# Editing a minibinder against D,D-heptose 1,7-bisphosphate phosphatase

The target is D,D-heptose 1,7-bisphosphate phosphatase, a bacterial enzyme. The site of interest spans helices and loops, mixing charged side chains with aromatic rings, and the binder is a helical protein of 92 residues.

Target sequence: MSGIPAVFIDRDGTLSEEIGYVNHVSRFKLLEKSAAAIKKLNEANVPAVLVTNQAGVARGYFPERLIADVHVRMNELLAAGGAKLDGIYYCPHHPTAGEPPYRMDCDCRKPKTGLIDRAAAEMGLDAARSYMIGDKLSDVALAKRAGCAAGILVLTGYGRGDWEFNREREGVEPDFIAEDLLEAVDWLLKDLASRA

Starting binder: RLRRLLEELIRSGSPEEDRRTLRRILESLKEERRRGSSRELEEAIRAIEQILRGERVDLEDLYDAAAYLAAQFEDPRVRQAMHTKFFEVAAQ

This is the structural model for those sequences.
């Protein structure tokens, strides 16, 4: 079975500033190089797919409808830089916090693979030819679990602290460590070309 | 006052200094709680108490506490320095 390669991208700390929980649209800000990074994927005709945990919904920090409003703002900011996402997937659940239907041990909370699995089925993507980029070692773990071609850690957001102080308990090795999303995209496009 | 203690933590050079400063940060957060609590504040207090007791903090709780403390700073580089130092202290 074949599909096309894609890039799965974390939101907070990778595409946008890490501020904890974005509980208001005005708090959402792209990182400086994010639009340029996504634009490179667009120009290479490689699908750019957001995959994000939004457990703030389950924890009661904000309603689920806020996620849609934040993502409208996100798309406006990307468009202002000439970029667009090809898919957007999120998990609003937490296994122990909050109340049903958000408190649940779901299949989609990263590093479980459900968001990637759903994107692959809906968009015709091949996870084995795809890349996962995030600022947490659990995003690298997601790449490994999903059988991605590579898992890339960015040192924005939590990434530097995770790499320096949490890697023992995470037990995963990134295929590449990038200073930011733009460097990650530059690397993976070369890697993808080398596999052709 | 909290910001000043956080800046001191970022500059701290030893585990002994880290623990001493973290205890003062905890007291500052408890003072804030007396004026009005929030879920985020309570979780930050709990995580810091766990660190001071030598307990391992679940990573999600660690991230949330780090984000709460980092919110004192507008500069993204300072916020990241705060996250990184807090993870260092928690790993001790």
């Amino acid at each position: 079975m074949s599909g096309i390669p894609a890039v799965f991208i974390d939101r907070d700390g990778t595409l946008s500033e890490e501020i904890g929980y974005v509980n208001h649209v005005s708090r959402f800000k792209l990182l400086e190089k994010s639009a340029a990074a996504i634009k490179k994927l667009n120009e290479a005709n490689v699908p750019a797919v957001l995959v994000t945990n939004q457990a703030g919904v389950a924890r009661g920090y904000f309603p689920e409808r806020l996620i849609a409003d934040v993502h409208v703002r996100m798309n406006e900011l990307l468009a202002a830089g000439g970029a667009k996402l090809d898919g957007i997937y999120y998990c609003p659940h937490h296994p122990t916090a909050g109340e049903p239907p958000y408190r649940m041990d779901c299949d989609c909370r990263k590093p479980k693979t459900g968001l990637i699995d759903r994107a692959a089925a809906e968009m015709g993507l091949d996870a084995a030819r795809s890349y996962m980029i995030g600022d947490k070692l659990s995003d690298v773990a997601l790449a490994k679990r999903a059988g991605c071609a590579a898992g890339i850690l960015v040192l924005t957001g939590y990434g530097r602290g995770d790499w320096e102080f949490n890697r023992e308990r995470e037990g995963v090795e990134p295929d590449f460590i990038a200073e930011d999303l733009l460097e990650a995209v530059d690397w993976l496009l070369k890697d993808l070309a080398s596999r052709a | 006052r909290l910001r000043r203690l956080l800046e001191e933590l970022i500059r701290s050079g030893s585990p002994e200094e880290d623990r001493r400063t973290l205890r003062r940060i905890l007291e500052s957060l408890k003072e804030e709680r007396r004026r009005g609590s929030s879920r985020e504040l309570e979780e930050a207090i709990r995580a810091i108490e766990q660190i001071l007791r030598g307990e391992r903090v679940d990573l999600e709780d660690l991230y949330d506490a780090a984000a709460y403390l980092a919110a004192q700073f507008e500069d993204p580089r300072v916020r990241q320095a705060m996250h990184t130092k807090f993870f260092e202290v928690a790993a001790q």

The binder's fourth helix meets target residues including R59, R109, Y158 and R169, while its fifth runs from target E17 past Y158 to F165. All structures and binding changes here come from computer prediction, and none is measured. Each round edits the binder's parent sequence, meaning the best design so far.

1. D61A removes a negative charge from the binder's fourth helix, at a position with no consistent target contact. Is the predicted effect on affinity positive, negative, or null? Strongly negative. The variant cannot be placed reliably on the target. Direct contacts don't explain this, though the aspartate may support the binder's fold or charge balance.

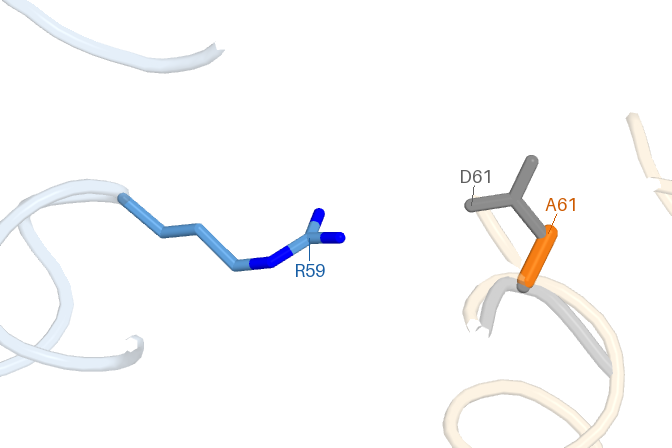
D61A overlaid on the parent's pose near target R59, with the old side chain gray, the new one orange and target residues blue. Only one of the repeated predictions is pictured each time, with dashes for its possible hydrogen bonds; some don't hold up in repeat predictions, and the text doesn't count them.

2. R56H changes a loop arginine that lies against the similarly charged target R169. E60K reverses a fourth-helix charge that forms salt bridges with target R59 and R109 and a hydrogen bond with target H94. What happens to predicted binding? It drops sharply, and no convincing complex emerges. A lysine facing two arginines is the likely problem, although the edits are not tested separately.

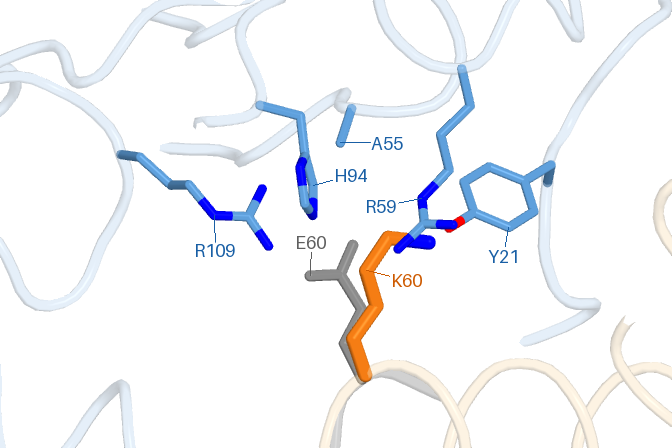
E60K overlaid on the parent's pose, with target R59, H94 and R109.

3. On the fifth helix, H83Y and F87S replace two rings that touch target Y158, with binder F87 also covering target G161 and F165. Would this variant be a stronger or weaker candidate? Weaker, the prediction suggests. The new tyrosine hydrogen-bonds to the backbone of target E18, but the serine no longer reaches target Y158, and binder E60 loses its bond to target H94. Losing the broad phenylalanine surface may outweigh whatever the tyrosine adds.

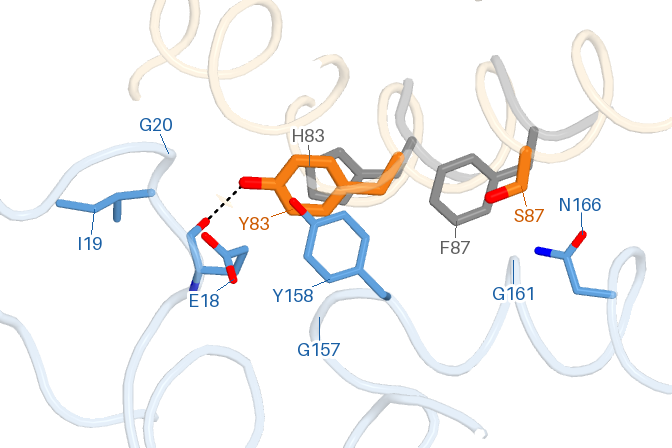
H83Y and F87S, with target E18, G157, Y158 and G161.

4. L59D and Y63N put small polar groups on the fourth helix. The leucine rests against target N166, R169 and E170, while the tyrosine touches target K136, Y158 and D162, hydrogen-bonding to the latter two. How does the variant stack up against the parent sequence? Far behind in predicted binding, with no dependable bound arrangement. Both edits remove packing surface, and the aspartate may also repel target E170.

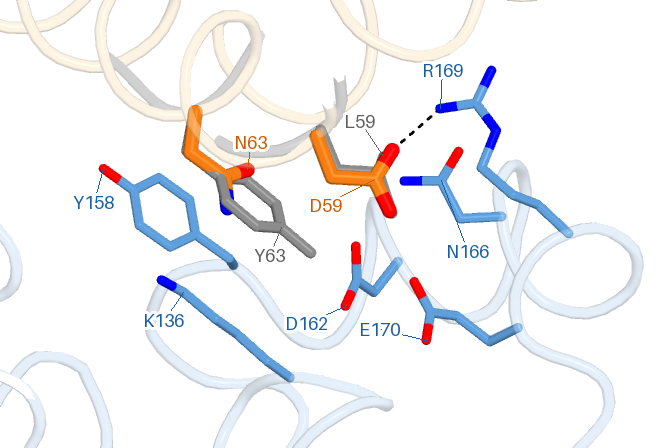
L59D and Y63N, with target K136, Y158, D162, N166, R169 and E170.

5. R56K swaps the loop arginine beside target R169 for another positive residue. Does predicted affinity rise, fall, or hold? It roughly holds, and the parent sequence stays. The lysine still touches target R169. Elsewhere, binder E60 loses its salt bridge to target R59, and binder R79 trades its bridge to target E17 for a bond to the backbone of target I19. Keeping the charge plausibly leaves the loop's situation little changed.

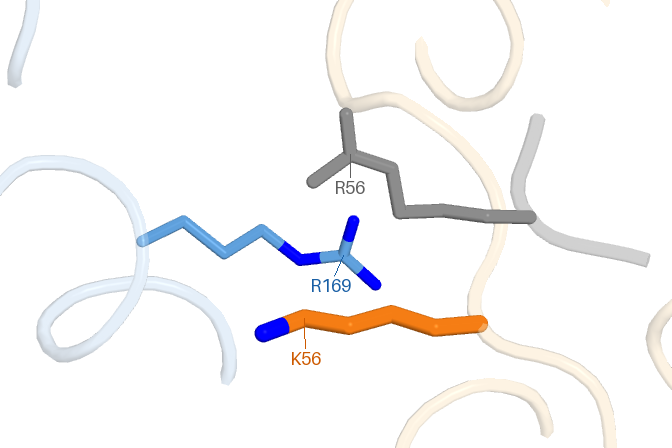
R56K beside target R169.

6. H83Y again replaces the histidine touching target Y158, now alongside E88Q, which neutralizes a fifth-helix glutamate lying on target F165. What does this pair do to binding? Predicted binding increases, and both edits enter the parent sequence. The tyrosine touches target E18, G157 and Y158 and hydrogen-bonds to the E18 backbone. The glutamine stays on target F165, while binder Q80 loses a bond to target G157. The tyrosine's longer reach, a neutral neighbor for the target's ring, or both could explain the gain.

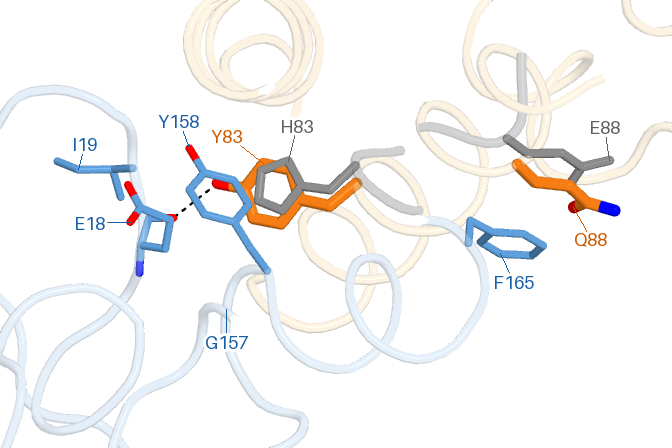
H83Y and E88Q, with target E18, G157, Y158 and F165.

7. Y63R and F87N remove the binder rings that cover target K136, Y158 and D162 on one side and target Y158, G161 and F165 on the other. Is this a stronger or weaker candidate? Much weaker, by prediction. The arginine touches only target K136, while the asparagine meets target F165 and hydrogen-bonds to target N166. Neither reaches target Y158, which suggests that packing around this ring matters.

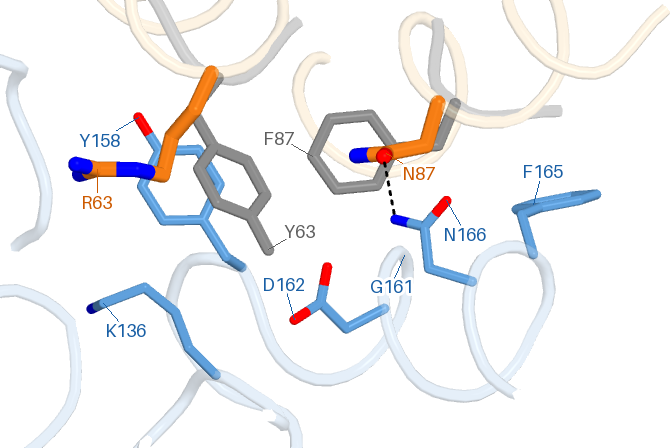
Y63R and F87N, with target K136, Y158, F165 and N166.

8. Y63H alone puts a smaller ring in place of the tyrosine contacting target K136, Y158 and D162. How does it compare with the parent sequence? Its predicted binding falls far behind, and its position on the target becomes uncertain. Aromatic character alone seems insufficient: histidine probably cannot match the tyrosine's combination of surface and reach toward target D162.

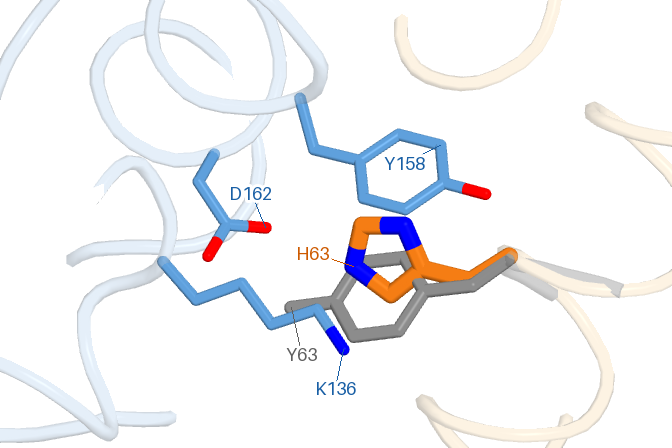
Y63H overlaid on the parent's pose, with target K136, Y158 and D162.

9. R79H replaces the fifth-helix arginine that forms a salt bridge with target E17. Is the computed effect on affinity positive, negative, or null? Negative. The histidine bonds to the backbone of target E18 and touches target I19, and binder Q80 regains its bond to target G157. However, binder Y63 loses its backbone bond to target Y158, and binder D64 its packing against target Y21. A short, mostly neutral side chain is probably a poorer partner for this acidic loop.

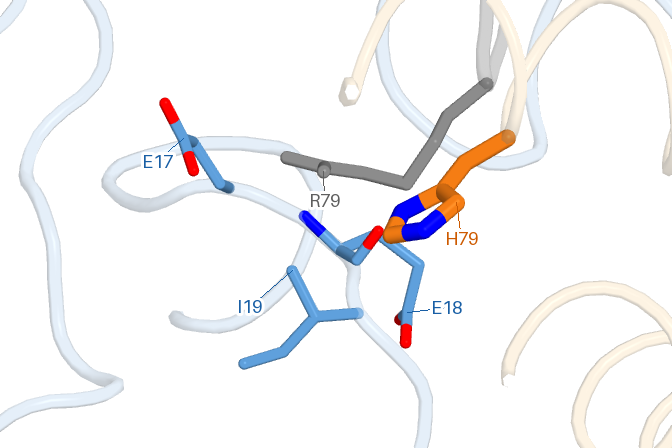
R79H, with target E17, E18 and I19.

10. Q80E puts a charge on a fifth-helix residue that touches target T156 and hydrogen-bonds to the backbone of target L155. What happens to modelled binding? It increases, and the edit is carried forward. The glutamate lies against target T156 and G157 and bonds to the G157 backbone instead. A carboxylate is a good acceptor for a backbone NH, which may suit this loop.

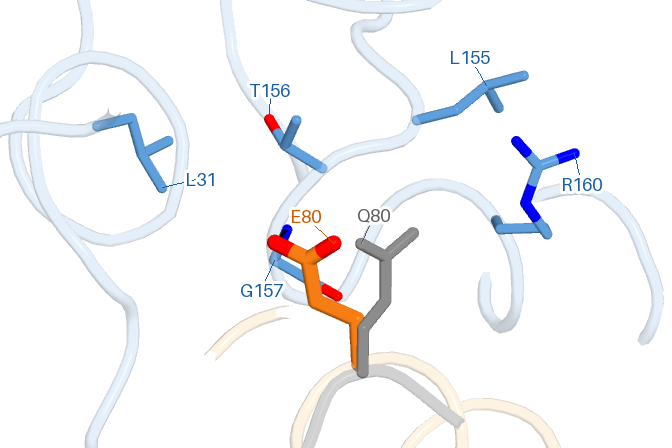
Q80E, with target L155, T156, G157 and R160.

11. E40P changes a third-helix residue that only grazes target Y61, and R56E reverses the positive charge beside target R169. Would the pair make a stronger or weaker candidate? Stronger, according to the prediction, so both join the parent sequence. The proline settles against target Y61, the glutamate forms a salt bridge with target R169, and binder D64 picks up one with target R59. Turning repulsion into attraction is an appealing explanation, but the proline may contribute too.

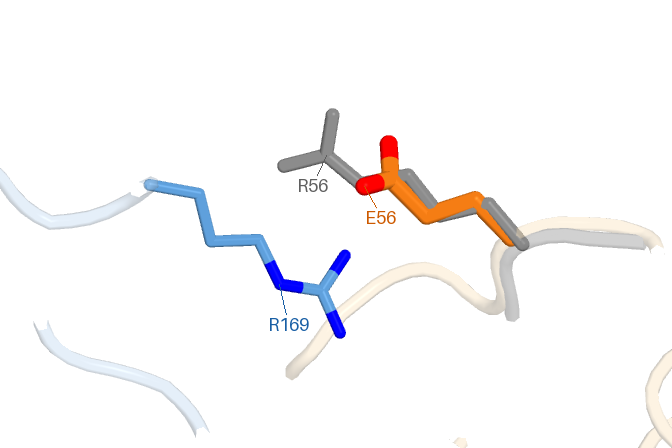
R56E beside target R169.

12. Y63K replaces the ring against target K136, Y158 and D162, while E80M replaces the glutamate bonded to target G157. Where does the variant stand against the parent sequence? Far behind on computed binding. The lysine keeps contact with target Y158 and forms salt bridges with target D162 and E170, but the methionine only brushes the target loop. Binder E60 also loses its links to target R59 and H94. The new charge pairs apparently cannot repay these losses and the missing ring.

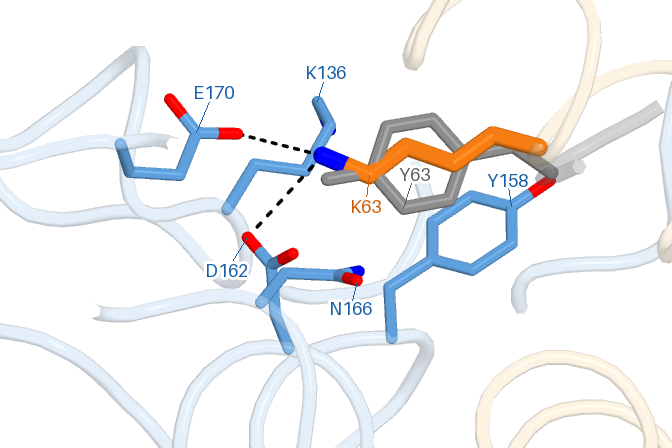
Y63K, with target K136, Y158, D162 and E170.

13. L59F enlarges the leucine resting on target N166, R169 and E170, and E80V removes the glutamate lying along target T156 and G157. Is the expected effect on affinity favorable, unfavorable, or neutral? Very unfavorable, with no trustworthy placement on the target. The ring may be too bulky, and valine's side chain cannot accept a hydrogen bond. Either edit could be responsible.

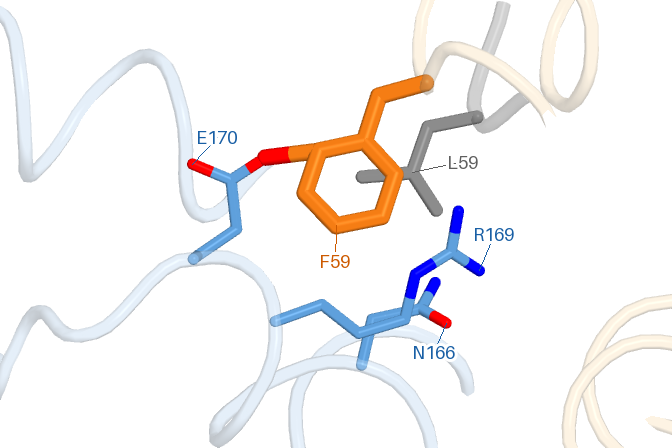
L59F, with target N166, R169 and E170.

14. R39K changes a third-helix arginine bonded to the backbone of target R59, and Q88L changes the glutamine on target F165. What becomes of predicted binding? It stays about level, and neither edit is kept. The lysine loses the bond and sits near the like charge of target R59, while the leucine maintains the packing. Both positions may be tolerant, or the effects may cancel.

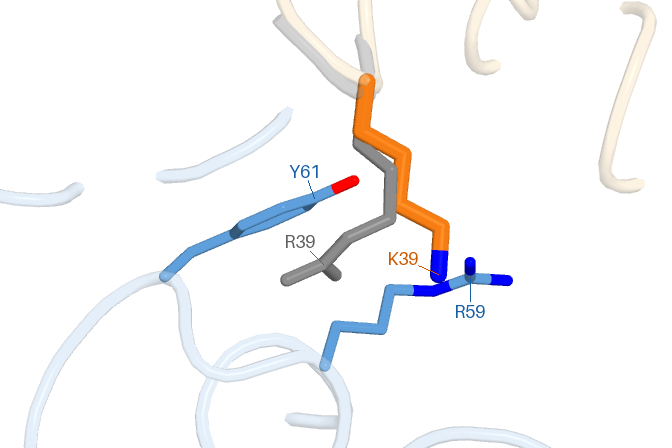
R39K, with target R59 and Y61.

15. R39F replaces that same arginine at the target R59 backbone, while P76K replaces a fifth-helix proline touching target E17. Stronger candidate or weaker? Weaker, as modelled. The phenylalanine makes only glancing contact with target Y61, and the lysine lies against target E17 and L31 without forming a salt bridge. These contacts do not clearly explain the decline.

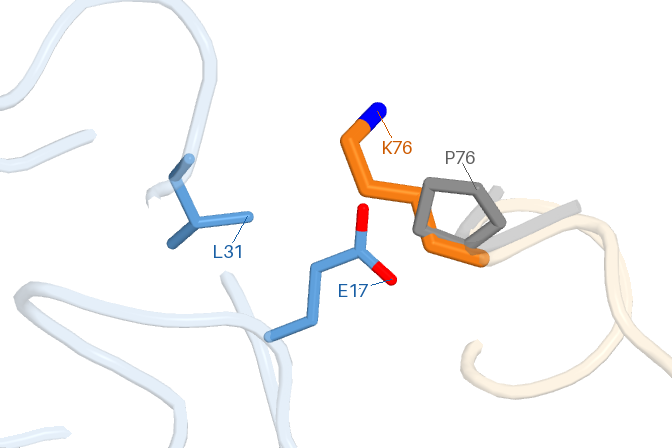
P76K, with target E17 and L31.

16. R39P and P76V revisit the binder residues that meet target R59 and E17, respectively. How does this variant stack up against the parent sequence? Roughly level in predicted binding, so the parent stays. The proline has no lasting target contact, and the valine still touches target E17. The arginine's hydrogen bond therefore looks dispensable, at least in this pairing.

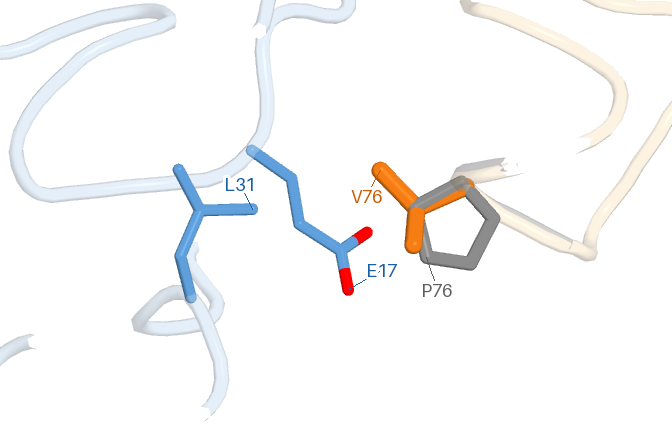
P76V, with target E17 and L31.

The best design comes from round 11 and carries E40P, R56E, Q80E, H83Y and E88Q. Its predicted binding is far better than the starting binder's, and its interface is modelled with confidence.

Final binder: RLRRLLEELIRSGSPEEDRRTLRRILESLKEERRRGSSRPLEEAIRAIEQILRGEEVDLEDLYDAAAYLAAQFEDPRVREAMYTKFFQVAAQ

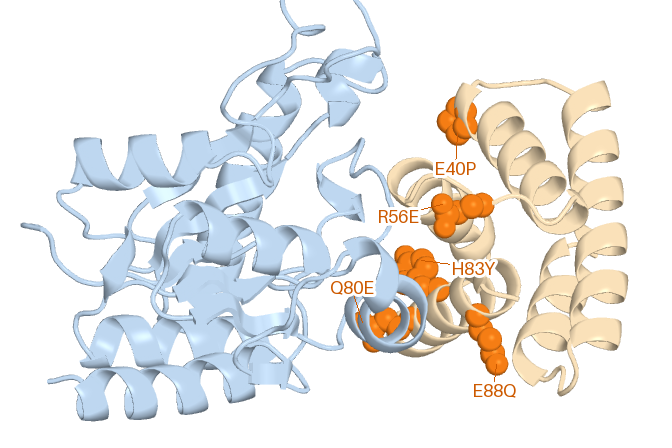
The final complex, with the target pale blue, the binder pale orange and side chains that differ from the start as orange spheres.

Against this target, the predictions favor aromatic packing around target Y158. The clearest case is tyrosine at binder position 63, with support from paired edits for phenylalanine at 87 and tyrosine at 83. They also favor complementary charges: binder E60 and D64 toward target R59, with E60 also reaching target R109, binder E56 toward target R169, and binder R79 toward target E17. Glutamate at binder position 80 suits the target's G157 backbone.

On the binder, the predictions support keeping L59, although it is only ever edited in pairs, and D61, despite its lack of steady contacts. Positions 39, 76 and 88 appear more forgiving, though not of every combination. The changes to avoid are trading the central rings for small or charged side chains, placing a positive charge at position 60, and making position 80 hydrophobic.